Designing a minibinder against a putative sugar diacid recognition domain

The surface that the binder covers is a largely hydrophobic stretch of helices, strands and loops on a putative sugar diacid recognition domain-containing protein from Bacillales. The binder has 78 residues and meets this surface with two helices. All structures and binding effects here are predicted by a model, not measured in experiments.

Target sequence: MHITEELAYPIIEKLKTIVHYNINIMNESGVIVASTDSTRINQVHEGALYVLKQKSSLIIFENDLDKYHGSKEGINLPIEFMGEIIGVVGVTGSPWNWISL

Starting binder: NIEEAEEEVEEAFIKFVRYLARYIVPLLVLEERKDGDDEEVEELASLAERIARKAIRYGSIFTRKKKKLKKKKKKKKK

Each candidate adds mutations to the incumbent, the best binder so far, and is compared with it. Mutations always refer to the binder.

What happens with I14E+V25A? In the binder's first helix, I14 only grazes target I59 and I75, while V25 rests on target F81. Predicted affinity is about unchanged, so the starting design remains the incumbent. E14 has no lasting contact, and A25 still reaches F81. Trading a marginal contact away while keeping the other probably costs little.

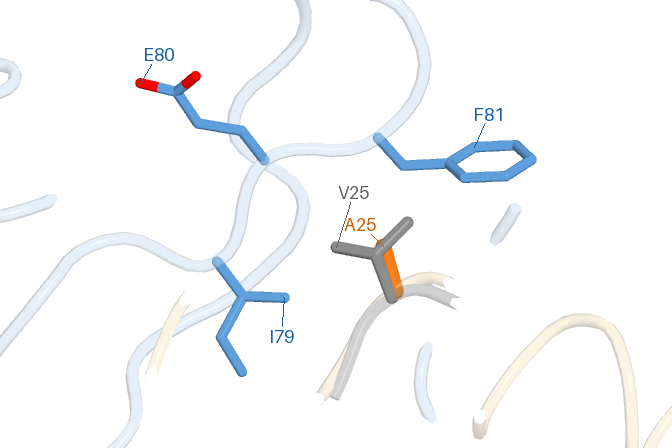
V25A beside target I79, E80 and F81, with the old side chain gray, the new one orange and target residues blue. Here and below, any dashes link polar atoms that lie close in one sampled model; the text follows the consensus of the predictions, so the two can differ.

How does E32Q+K73W compare? Binder E32 lies against target M1, and K73, in the second helix, brushes target I99 and S100. Predicted affinity increases, and this candidate becomes the incumbent. Q32 keeps the M1 contact without a charge, while W73 settles against target L101. A broad ring covering a leucine is a plausible source of the gain, though neither mutation is tested alone.

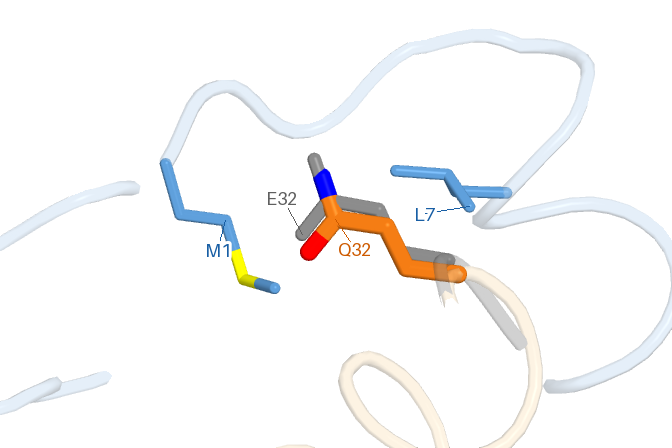
E32Q with target M1 and L7.

What is the effect of I24F+L69F? Binder I24 nestles among target I11, L15, I25, I79 and V89, and L69 leans on target I99. The pair is predicted to be very harmful. The model finds no reliable binding arrangement, so there are no new contacts to inspect. The pocket around position 24 may be too tight for a rigid ring, but L69F could also contribute.

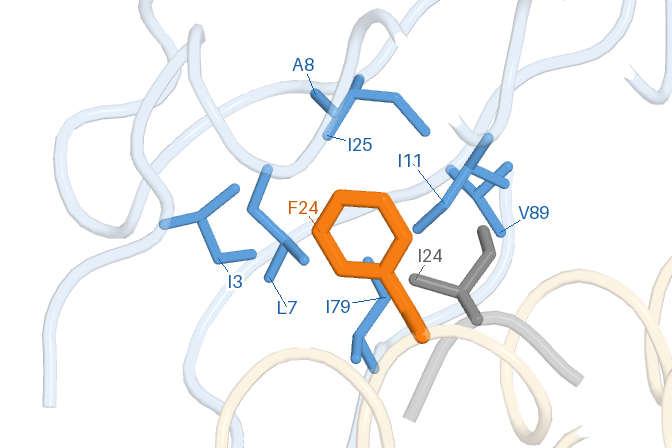
I24F among target residues including I11, I25, I79 and V89.

What about F16H+I24F+L27V? Besides I24 in its pocket, this changes binder F16, which covers target I18 and V19, and L27, which meets target I11 and K14. The candidate is far less likely to bind, by the model, and cannot be placed with confidence. I24F again comes under suspicion, yet a more polar residue at 16 and a shorter one at 27 could each weaken the hydrophobic face.

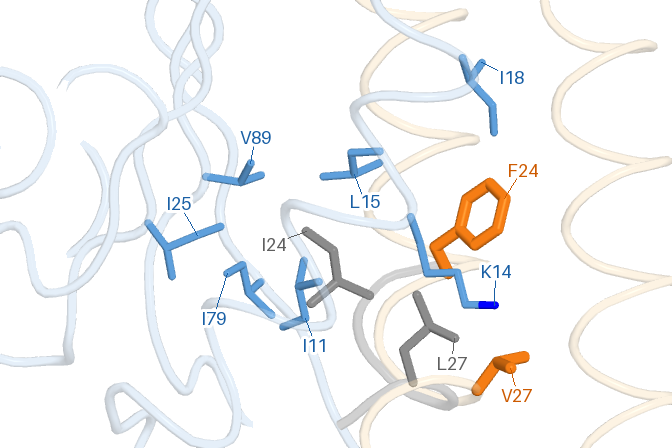
I24F+L27V near target I11, K14, L15, I18 and I79.

How does L27A+W73K fare? Binder L27 lies across target I11 and K14, and W73 covers target L101. Predicted affinity decreases sharply, and no dependable pose emerges. Removing hydrophobic bulk from both helices may be responsible, though this candidate cannot separate the two effects.

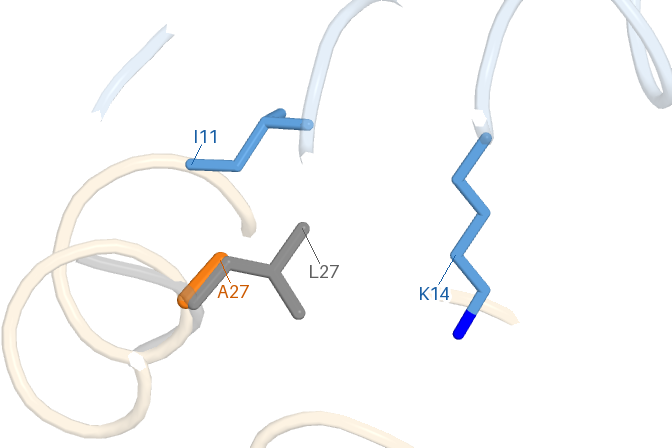
L27A with target I11 and K14.

Does E11S+L27A+W73K behave differently? The same contacts of L27 and W73 are at stake, while binder E11 has no regular partner on the target. This candidate also underperforms the incumbent badly in silico, again without a trustworthy pose. Serine at a position off the interface apparently cannot offset the other changes.

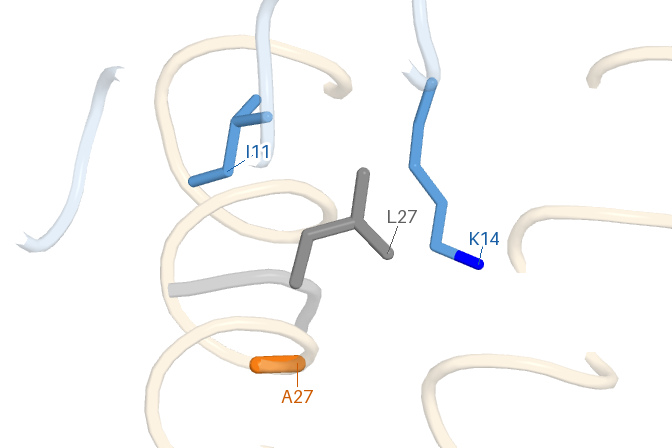
L27A, overlaid on the incumbent's pose, with target I11 and K14.

What does L27A do alone? Here W73 stays, and only the leucine touching target I11 and K14 is replaced. The predicted effect is strongly negative. A27 still touches I11 but no longer reaches K14, and binder F16 and L20 lose contact with target I18. Leucine probably covers both the isoleucine and the hydrocarbon stem of the lysine, which a methyl group cannot do. This mutation alone is enough for a large predicted loss.

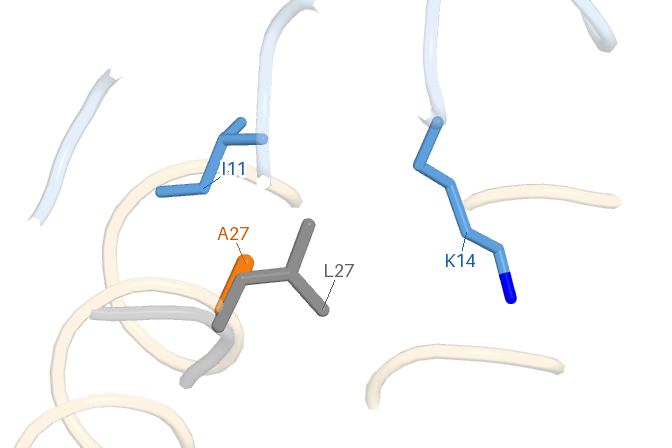
The single mutation L27A beside target I11 and K14.

What follows from F16R+E31F+F62R? Binder F16 sits on target I18 and V19, E31 on target L7 and P10, and F62 on target W98. The combination is predicted to be severely harmful, and the model cannot settle on a complex. Putting charged arginines where rings covered hydrophobic residues is a likely cause, although no single mutation can be blamed.

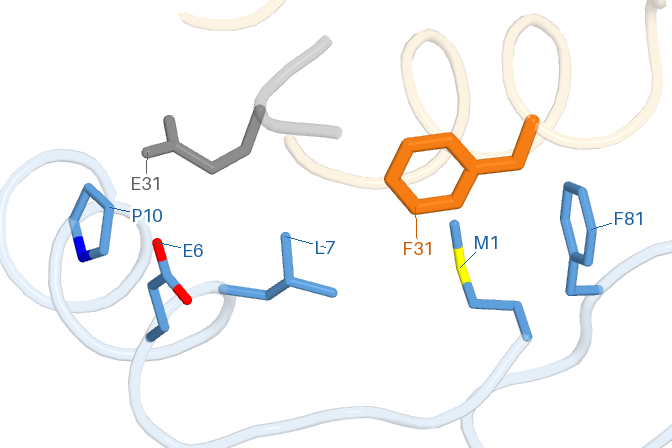
E31F, overlaid on the incumbent's pose, near target residues including L7 and P10.

Where does E10L+R18K+G59M land? Binder E10 skims target I59, W98 and I99, R18 lies on target L77, and G59, in the second helix, makes no consistent contact. The candidate outperforms the incumbent in silico and replaces it. L10 packs against target I59, K18 retains L77, and M59 reaches target Y21. Binder F13 also picks up target V91. The added nonpolar surface probably suits these partners better than a carboxylate or bare backbone does, but the credit belongs to the set.

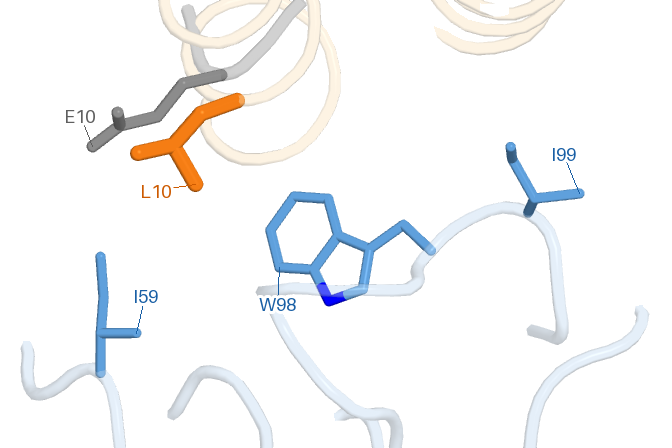
E10L with target I59, W98 and I99.

What does V29W change? Binder V29 rests against target F81. The mutation is predicted to be harmless but brings no clear gain, so the incumbent stays. W29 keeps F81 and extends to target M1. This end of the interface seems to have room for a large ring without rewarding it.

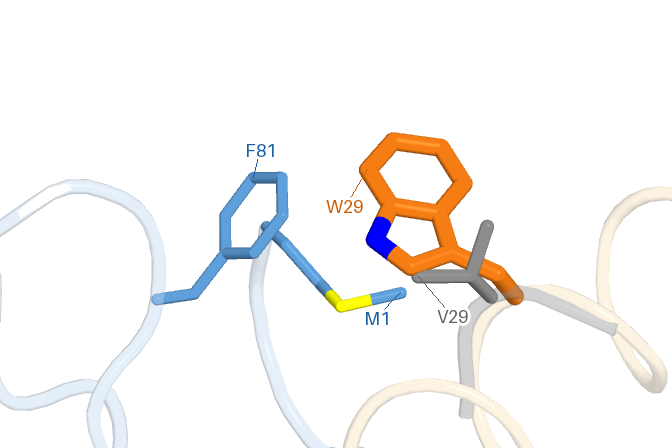
V29W with target M1 and F81.

How does the model judge F13L+K68R? Binder F13 touches target Y21, I75, V91 and W98, whereas K68 has no stable contact. Predicted affinity decreases. L13 holds I75 and W98 but loses Y21 and V91, R68 finds no partner, and binder K18 leaves target L77. Leucine may fit this site less well, though the paired mutation leaves the cause uncertain.

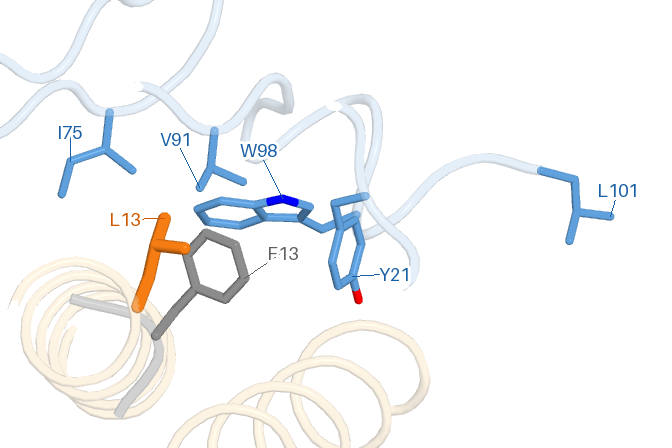
F13L near target Y21, I75, V91 and W98.

What comes of E6Q? Binder E6 touches target I99 in the starting design but has no persistent contact in the incumbent. The mutation is predicted to be helpful and is carried forward. Q6 packs against I99 and hydrogen bonds to its backbone. Binder L10, I14 and A21 also gain contacts with target I99, I75 and I79, respectively. Unlike glutamate, glutamine can donate a hydrogen bond and carries no charge to bury, which likely suits this spot.

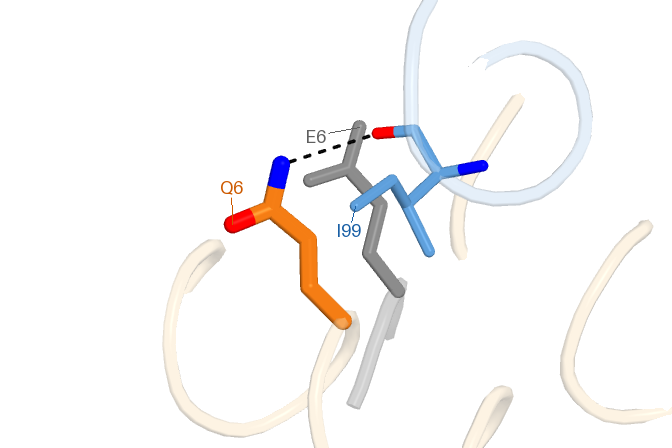
E6Q with target I99.

What is the result of V17G? Binder V17 sits against I75, L77 and V91 on the target's strands. The predicted effect is negative. G17 is left with just a glancing contact to L77, while binder L10 loses target P95 and I99, and A21 loses target I79. Glycine probably leaves a cavity and may also loosen the helix.

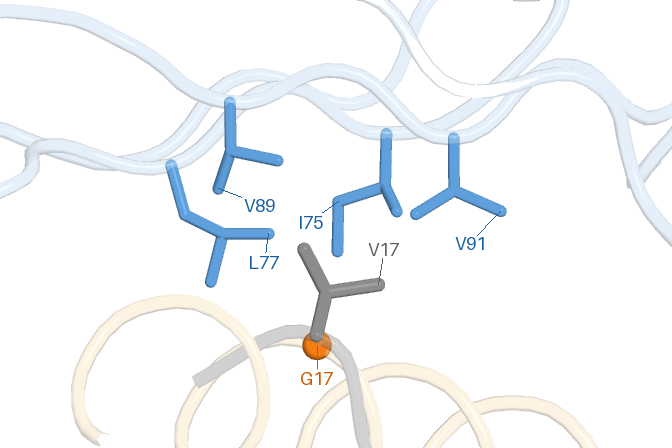
V17G with target I75, L77, V89 and V91.

And F13V? This replaces the binder ring that touches target Y21, I75, V91 and W98. Predicted affinity stays about level, and the incumbent is kept. V13 retains I75 and W98, and binder V9 gains a contact with W98. Valine gives up Y21 and V91 just as leucine does, so those losses alone do not explain the F13L+K68R result. The ring appears dispensable, perhaps because V9 partly compensates.

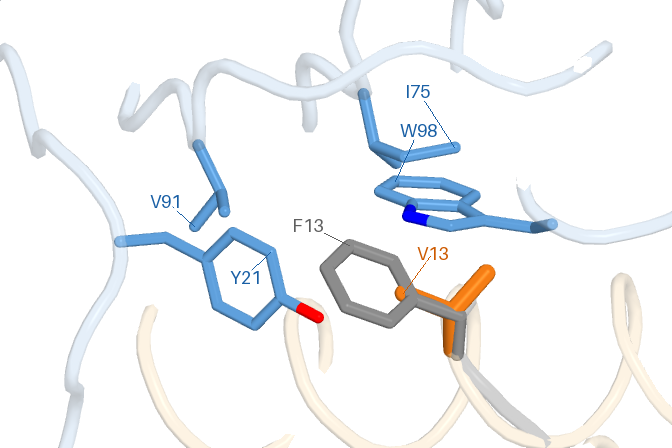
F13V with target Y21, I75, V91 and W98.

How does F13Q+K71E+W73A perform? Binder F13 occupies the same hydrophobic site, and K71 has no steady partner. In the incumbent, W73 lies on target S100 and L101 and hydrogen bonds to the backbone of target I99. The candidate is much less likely to bind, by the model. The binder shifts, and Q13 hydrogen bonds to the backbone of target P95, W98 and I99. Neither E71 nor A73 holds a contact, and binder Q6 loses I99. The new bonds apparently cannot repay the lost packing, although each mutation's share is unknown.

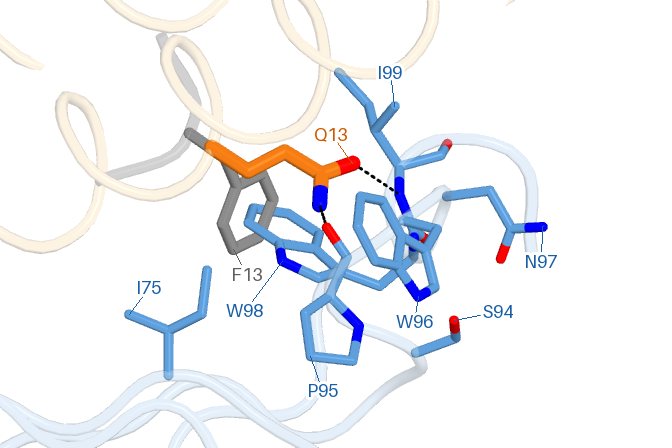
F13Q near target residues including P95, W98 and I99.

What happens when F13L+V17G are combined? Binder F13 and V17 share target I75 and V91, with F13 also touching Y21 and W98, and V17 touching L77. The pair underperforms in silico. L13 keeps only I75, and G17 scarcely reaches I75 and L77. Shrinking residues on adjacent helical turns probably leaves the strands poorly covered, though V17G already lowers predicted affinity by itself.

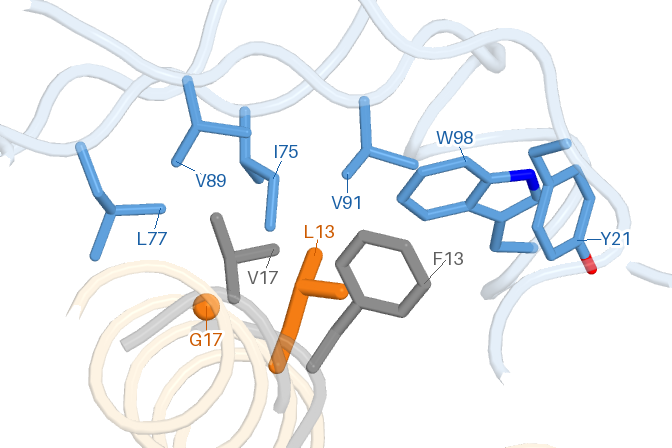
F13L+V17G near target Y21, I75, L77, V91 and W98.

What does L20Q+E31R+K77L do? Binder L20 contacts target V19, E31 meets target L7 and P10, and K77 lies along target L101. Predicted affinity decreases greatly. The binder moves on the target, Q20 lands on target I18, and neither R31 nor L77 keeps a contact. Binder Q6 also loses its hydrogen bond. A polar amide within the hydrophobic face may drive the shift, but the other two mutations could as well.

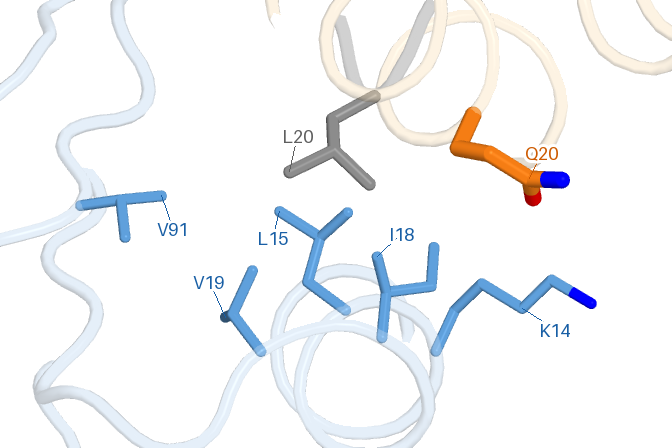
L20Q near target L15, I18 and V19.

The best design overall carries E6Q+E10L+R18K+E32Q+G59M+K73W. It far outperforms the starting binder in silico, and its interface is predicted with confidence.

Final binder: NIEEAQEEVLEAFIKFVKYLARYIVPLLVLEQRKDGDDEEVEELASLAERIARKAIRYMSIFTRKKKKLKKKWKKKKK

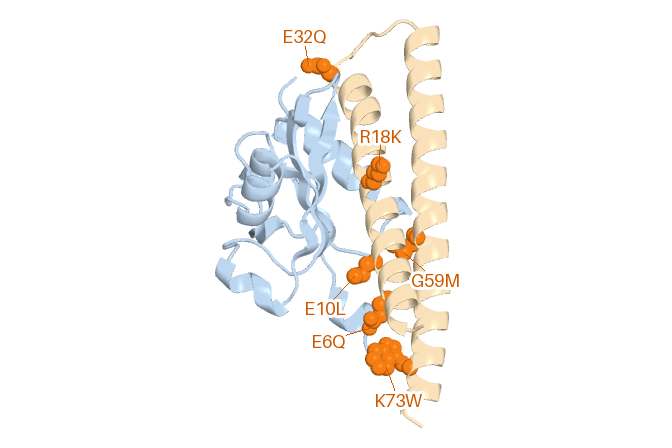
The final complex, with the target pale blue, the binder pale orange and side chains that differ from the start as orange spheres.

For this target, the predictions favor a continuous hydrophobic face along the binder's first helix. L27 over target I11 and K14, and V17 against the target's strands, have the most direct support. I24 in its aliphatic pocket and nonpolar F16, L20 and F62 also look worth keeping, although they are changed only in combinations. Binder position 13 accepts phenylalanine or valine, and positions 14, 25 and 29 tolerate the changes tried.

Around target P95 to L101, the predictions favor a neutral hydrogen-bonding glutamine at binder position 6. Leucine at 10 and tryptophan at 73 cover the same region, and methionine at 59 reaches target Y21, each as part of a favorable group of mutations. The model argues against trimming positions 17 and 27 to glycine and alanine, respectively, and, less certainly, against placing a ring at 24 or putting polar and charged side chains into the hydrophobic face.